Designing a minibinder against a Nocardia polyketide cyclase

The starting design is a 63-residue minibinder that meets its target, a polyketide cyclase from Nocardia, with two helices, the strands between them and a short tail. All structures and binding effects described here come from computation, not from experiments.

Target sequence: MTEERFEVRREIAAQPTEIFALLCSPEGHVSIDSTGMLQSAAGETITAVGDEFVVQMDRESLNDFPEMGKYDVTVTITDFEKDTHIAWTVSREGQVPPIEHRYGYRVEPSEIGTSVTSYYDWSQIPAKYRDMGVFPILPESALRASLGLLARTVEKK

Starting design: MRRLTPEEEARARRFLRRFLEFQRRRSPPIRGRIVFDGGELVLRLPSGQIYTVDEFMSAIAYQ

Co-folded model of the target and the binder:
Amino acid sequence: MTEERFEVRREIAAQPTEIFALLCSPEGHVSIDSTGMLQSAAGETITAVGDEFVVQMDRESLNDFPEMGKYDVTVTITDFEKDTHIAWTVSREGQVPPIEHRYGYRVEPSEIGTSVTSYYDWSQIPAKYRDMGVFPILPESALRASLGLLARTVEKK
Amino acid sequence: MRRLTPEEEARARRFLRRFLEFQRRRSPPIRGRIVFDGGELVLRLPSGQIYTVDEFMSAIAYQ
């Protein structure tokens, strides 16, 4: 039975609050991006569902689809529980209907610090995008790579 | 039957190369083809359903 969801988990030797603070920071998302697409972010620290920030994407210098150039993506928080769970969806001007795929992190205290789960869920995407065949938009290994960047960032203090 | 300008033809070839590379990295690969329809590049599925190149690029905009 396929759930149209990836989950990866990693133990990280840092406190849940430290990890969660990074995930609430727009620049934190840039710092742990494994794709190389996110260049900068603009917005305030995330505190609640419905909060938004903007990330600047660059495909031109990445040279995977340079015709896309540089563009903005809006991140909207869909789930928020302080020091426990943050999730978001993304949108771009002119994207109709919205894609409605989601990314998230759950954090739990553990013996060495924190058990962190990273997930990607495309179970709610409209038929337009499902039929196109481009989803899941990333491999499970991309989630593992982002968790590795997260671990490296918070553990090196 | 409209003939493409050299510039249009070059853009089409570059985009097709990028699409084939993107498709090869997928598991499973996208089953559609990039074709010209009315002088415009589109993704055409085996079902006959069509998406513009802009719709395709919008769908892959964030990973």

The binder's first helix lies against target F65, and the loop after it reaches target V134. Its strands and second helix meet the target helix bearing K128 and M132. Its tail places Y62 among the target's strands, beside V73, W88, V90 and Y103. Each substitution below is made in the binder and judged against the current lead, which is initially the starting design.

Design 1. In the tail, A61 rests against target Y71 and R92, and its backbone hydrogen-bonds to Y71. Would you expect A61F to make a better or a worse binder? Prediction: a much worse binder. F61 still touches target Y71 but loses the hydrogen bond and the R92 contact, and the binder settles differently. The ring probably needs more room than this spot offers. The starting design stays.

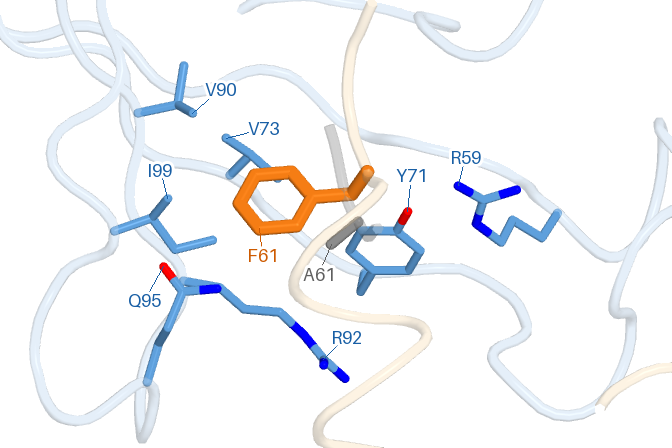
A61F near target Y71, V90 and R92, with the old side chain gray, the new one orange and target residues blue. Dashes in these pictures mark polar contacts in a single prediction; the text follows the consensus of the predictions, so the two can differ.

Design 2. R18, in the first helix, hydrogen-bonds to target N63 and leans on F65 and P66, while the terminal Q63 touches target M37 and I137. How is binding affected by R18H with Q63G? Prediction: positively. H18 keeps target F65 and P66 and hydrogen-bonds to E67, while G63 makes only faint contact. Histidine may suit this patch better, or glycine may relieve the tail; their effects cannot be separated. This becomes the current lead.

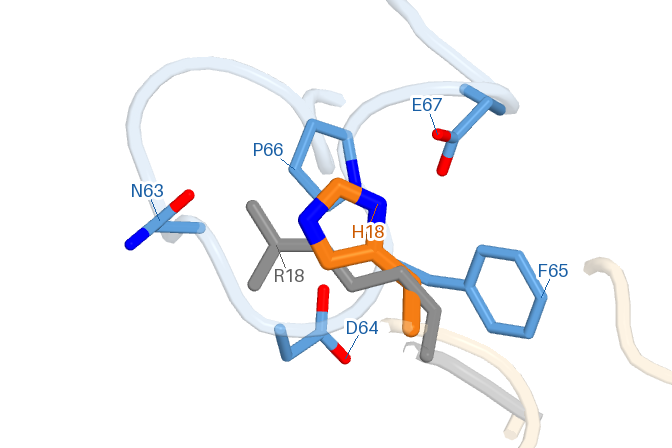
R18H beside target N63, F65, P66 and E67.

Design 3. Y51, on the third strand, lies against target K128 and M132 and hydrogen-bonds to their backbones. If Y51F were adopted, would it be worth keeping? Prediction: not especially; binding barely changes. F51 gives up the hydrogen bonds but still covers both residues, suggesting that the ring matters more than the hydroxyl. The current lead retains Y51.

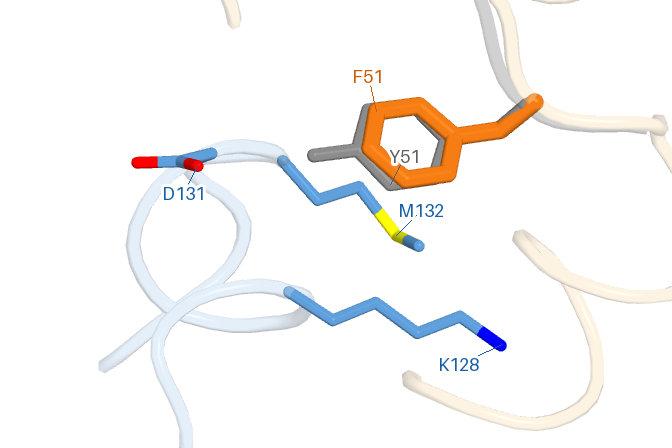
Y51F beside target K128, D131 and M132.

Design 4. L45, on the second strand, only grazes target D131 and M132, while F56, in the second helix, contacts target F65 and V134. Do L45Y and F56L together make a better or a worse binder? Prediction: a better binder. Both new side chains rest on target M132, and Y45 hydrogen-bonds to its backbone. Binder R14 also gains a salt bridge to target E67. Enclosing the flexible, greasy methionine more fully may explain the gain. Both substitutions enter the current lead.

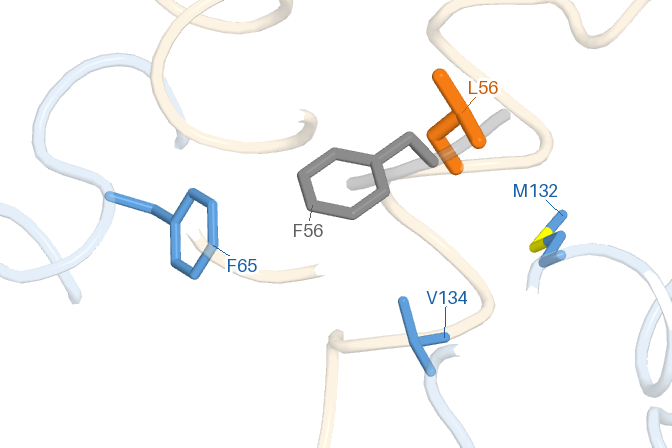
F56L among target F65, M132 and V134.

Design 5. F22, in the first helix, touches target F65 and V134. How does binding respond to F22L? Prediction: it hardly does. L22 holds on to target F65 but not V134, and small gains and losses occur elsewhere. A smaller hydrophobic side chain seems adequate in this setting. The current lead keeps F22.

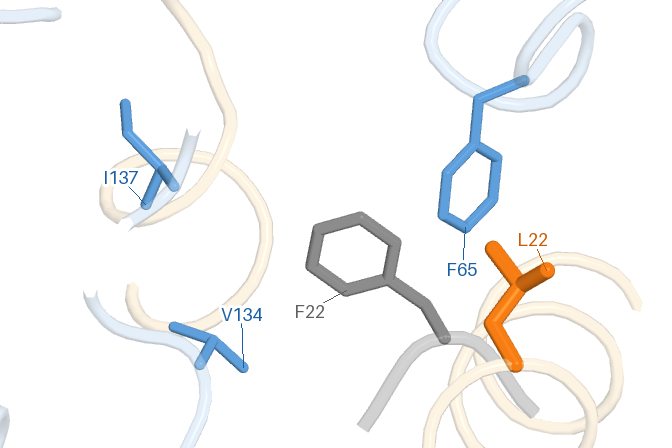
F22L near target F65, V134 and I137.

Design 6. R14, in the first helix, forms a salt bridge with target E67, and Y51 lies over target K128 and M132. Would R14Y with Y51R be worth adopting? Prediction: no, binding declines sharply. Y14 touches target E67 but cannot pair with its charge. R51 keeps a hydrogen bond to the backbone of target K128, yet no longer nestles against that residue, and it brings a positive charge near the lysine. Either change could be responsible, and neither is kept.

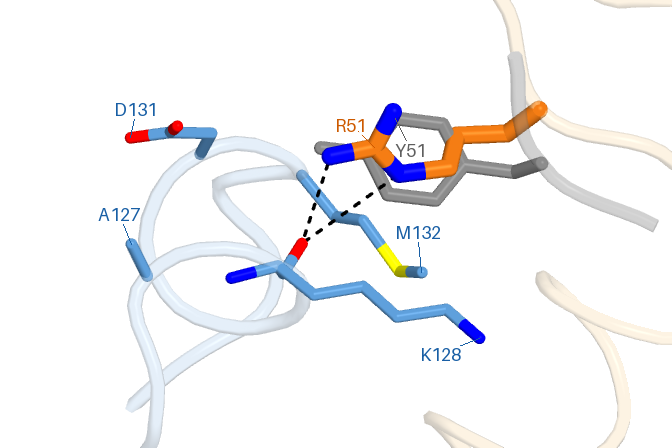
Y51R beside target K128, D131 and M132.

Design 7. Q23, in the first helix, sits against target V134. Does Q23I give a better or a worse binder? Prediction: a better binder. I23 itself scarcely reaches the valine, so its own contacts do not explain the gain. Binder F19 now meets target F65, and binder R26 hydrogen-bonds to the backbone of target G133, so isoleucine may help position its neighbours. Q23I joins the current lead.

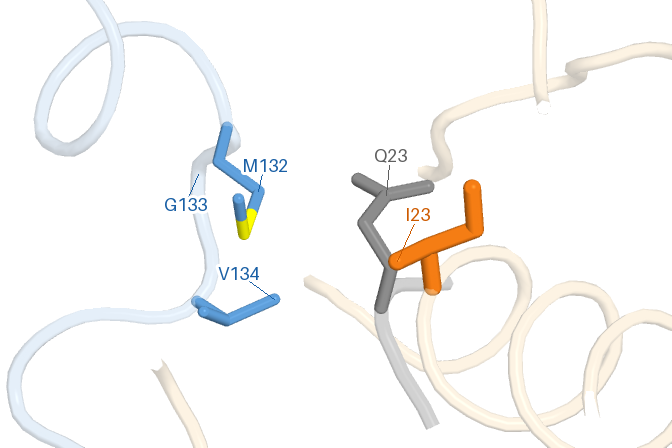
Q23I near target M132, G133 and V134.

Design 8. Y51 covers target K128 and M132. Y62 fits among target L38, V73, V90 and Y103, with hydrogen bonds to W88 and Y103. What do Y51F and Y62G do to binding? Prediction: they weaken it. F51 keeps its nonpolar contacts, but G62 leaves the pocket largely empty and makes neither hydrogen bond. Since Y51F alone is neutral on an earlier lead, removing the Y62 ring is the likelier cause. The current lead stands.

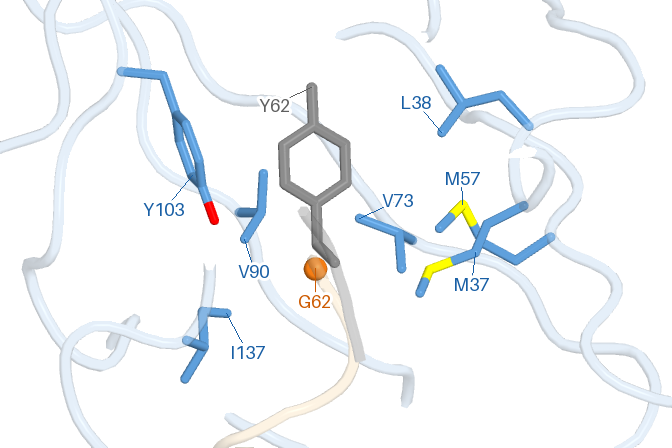
Y62G amid target L38, V73, V90 and Y103.

Design 9. F19, in the first helix, contacts target F65, M132 and V134, and Y62 occupies the pocket among the target's strands. Would F19H with Y62N be worth keeping? Prediction: no, binding falls steeply. H19 only brushes target F65 and V134. N62 finds hydrogen bonds to target V90, Q95 and H101 but leaves L38, V73 and W88. New polar contacts apparently cannot repay the hydrophobic contact lost across the two sites. Both substitutions are dropped.

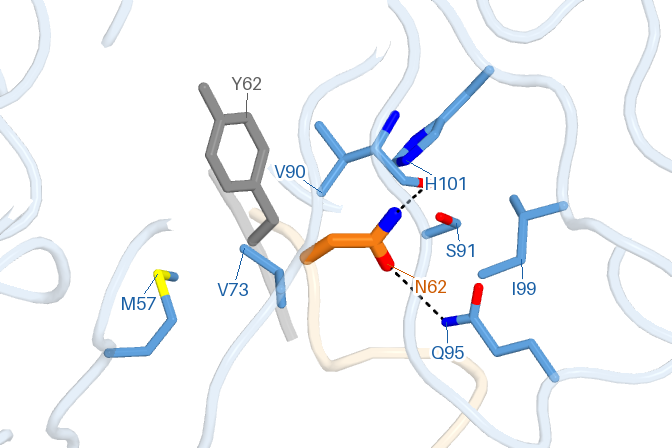
Y62N near target V73, V90, Q95 and H101.

Design 10. F22 touches target F65 and V134, while I30, in the loop after the first helix, skims target M132 and G133. Is the binder better or worse with F22L and I30V? Prediction: worse. L22 keeps both partners, whereas V30 has no lasting contact with the target. The earlier tolerance of F22L points toward I30V, perhaps through weaker support for the loop, but the lead has changed since then and the contacts leave the cause unclear. Neither is carried forward.

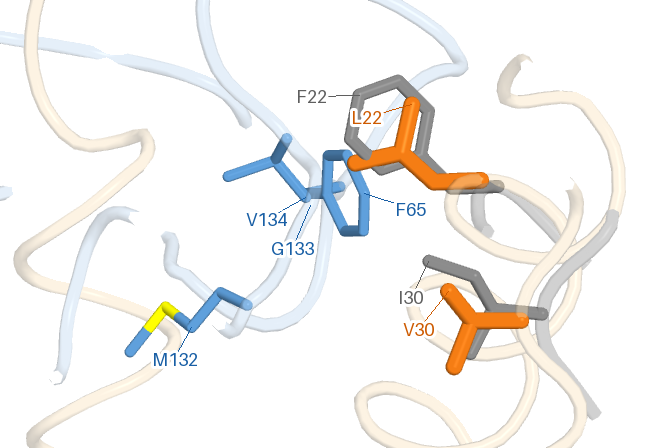
F22L and I30V near target F65, M132, G133 and V134.

Design 11. Y51 lies on target K128 and M132, and E55, in the second helix, forms a salt bridge with K128 and touches Y129. How is binding affected by Y51Q with E55N? Prediction: very negatively. Q51 retains a hydrogen bond to the backbone of target K128, and N55 still touches Y129, but the ring contact and the charge pairing with K128 are both gone. Loosening the hold on this lysine from two sides probably accounts for the drop. The current lead is unchanged.

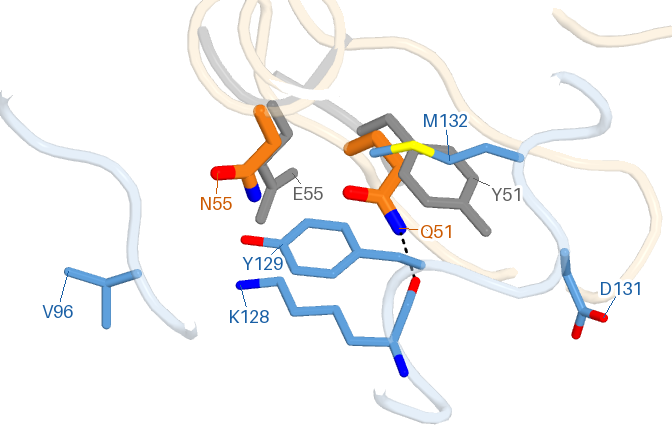
Y51Q and E55N beside target K128, Y129 and M132.

Design 12. A59, in the second helix, tucks against target Y129, M132 and F135, while Y51 covers target K128 and M132. If Y51T and A59L were adopted, would they be worth keeping? Prediction: no, binding declines greatly. T51 touches only target M132. L59 reaches target I99 and V134 but leaves M132, and binder Y45 loses its hydrogen bond there. The missing ring, crowding by leucine, or both may disturb the fit. The pair is set aside.

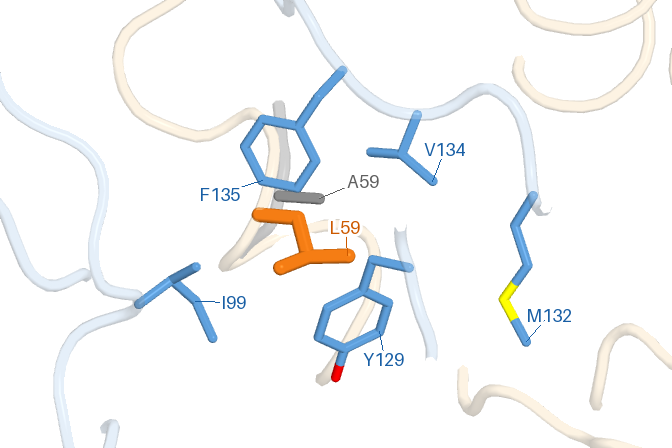
A59L among target I99, Y129, M132, V134 and F135.

Design 13. R26, in the loop after the first helix, hydrogen-bonds to the backbone of target G133 and lies along V134. Does R26S make a better or a worse binder? Prediction: a worse binder. S26 makes only a passing contact with target G133. Serine is probably too short to match arginine, which can lie across a valine while donating a hydrogen bond to a backbone carbonyl. R26 stays.

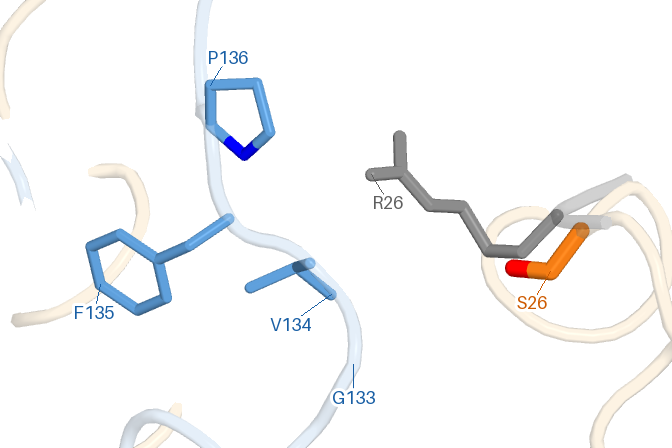
R26S beside target G133, V134, F135 and P136.

Design 14. In the first helix, R11 touches target E67 and hydrogen-bonds to its backbone, and F15 rests on target F65, E67 and M68. How does binding fare with R11Y and F15R? Prediction: it suffers badly. Y11 makes no consistent contact, and R15 just grazes target F65. A charged side chain likely suits this hydrophobic patch poorly, though losing R11 may contribute too. The current lead keeps both original residues.

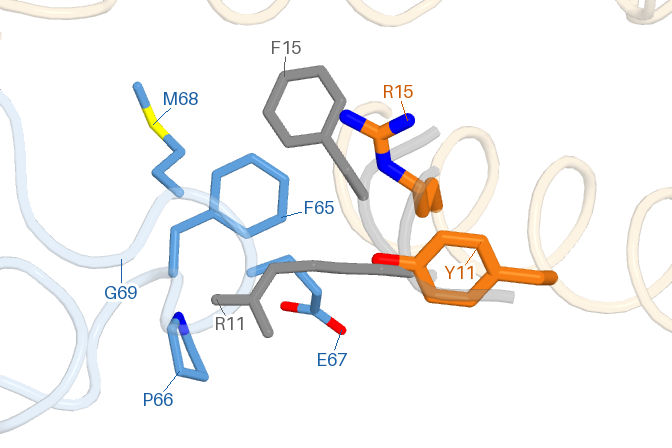
F15R and R11Y near target F65, P66, E67 and M68.

Design 15. L56, in the second helix, rests on target M132. Would L56F, which restores the starting residue, be worth adopting? Prediction: no, binding drops substantially. F56 contacts target V134 instead of M132, and binder R11 and R14 lose contacts with target E67. The bulkier ring may displace the first helix. This supports a role for leucine in the gain of design 4, though it leaves the share of Y45 unknown. L56 remains.

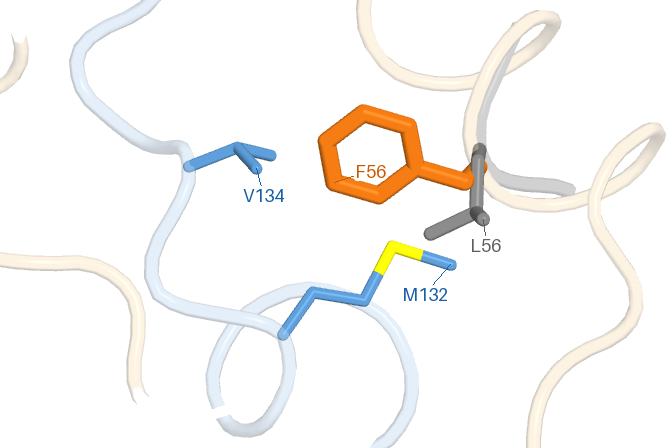
L56F beside target M132 and V134.

Design 16. S58, in the second helix, touches target Q95. Is S58L a change toward a better or a worse binder? Prediction: a worse binder. L58 adds contacts with target R92 and G94 and a backbone hydrogen bond to Q95, but binder Q49, I50 and Y51 lose interactions with target K128. Extra bulk against this polar stretch may nudge the binder away from a more useful site. The current lead keeps S58.

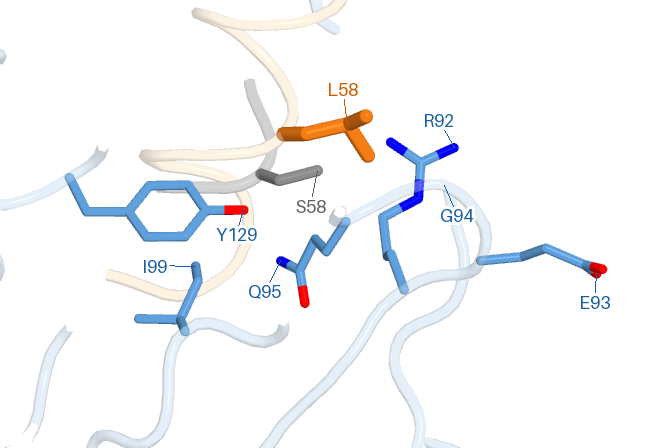
S58L near target R92, G94 and Q95.

Design 17. F22 contacts target F65 and V134, and E55 pairs with target K128 and touches Y129. What is the effect of F22Y with E55R on binding? Prediction: a negative one. Y22 preserves the ring's contacts, while R55 replaces the salt bridge with a positive charge close to target K128. Binder Y62 also loses its hydrogen bond to target W88. The charge reversal is the likelier cause, although it is not tested alone. Neither substitution is kept.

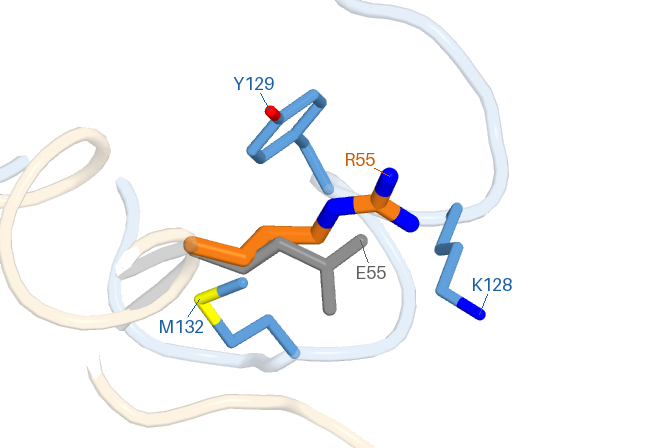
E55R beside target K128, Y129 and M132.

Design 18. E55 makes its salt bridge with target K128 and leans on Y129. If E55I were adopted, would it be worth keeping? Prediction: no, binding declines. I55 touches target K128, Y129 and M132, but the salt bridge is gone, as is the hydrogen bond from binder Y62 to target W88. Added hydrophobic contact seems not to replace the negative charge, which agrees with the other designs that alter E55. The substitution is dropped.

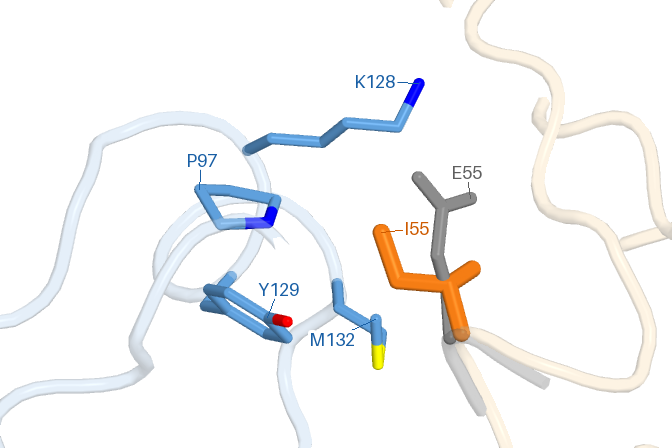
E55I near target K128, Y129 and M132.

The best design overall is design 7, which carries R18H, Q23I, L45Y, F56L and Q63G. It is predicted to bind far better than the starting design, and its interface is modelled with confidence.

Final design: MRRLTPEEEARARRFLRHFLEFIRRRSPPIRGRIVFDGGELVLRYPSGQIYTVDELMSAIAYG

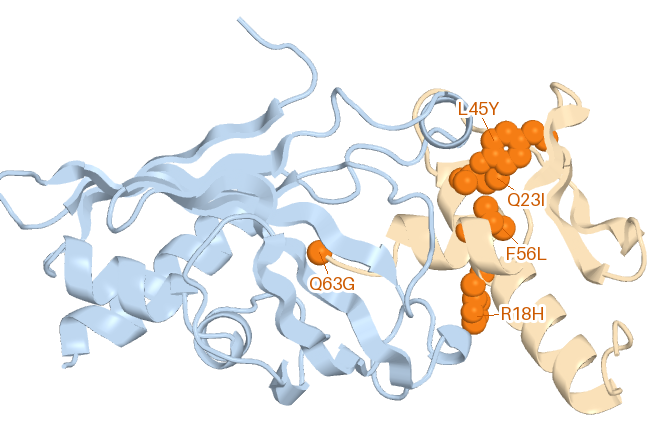
The final complex, with the target pale blue, the binder pale orange and the side chains that differ from the start as orange spheres.

The predictions favor a binder that surrounds target K128 and M132. That calls for an aromatic ring at binder position 51, a negative charge at 55 and leucine rather than phenylalanine at 56, with Y45 alongside. Across target F65 and V134, they favor hydrophobic side chains at binder positions 15, 19 and 22, isoleucine over glutamine at 23, and a long hydrogen-bond donor such as arginine at 26. Binder R11, R14 and H18 supply polar partners for target E67, and tyrosine at binder position 62 fills the pocket among the target's strands. Several of these preferences rest on paired substitutions and are correspondingly less certain.

The predictions argue against bulk at binder positions 58 and 61, and possibly 59, against positive charge beside target K128, and against trading well-seated rings for small or polar side chains. New contacts are no guarantee of a predicted gain, especially when the hold on target K128 or M132 loosens in exchange.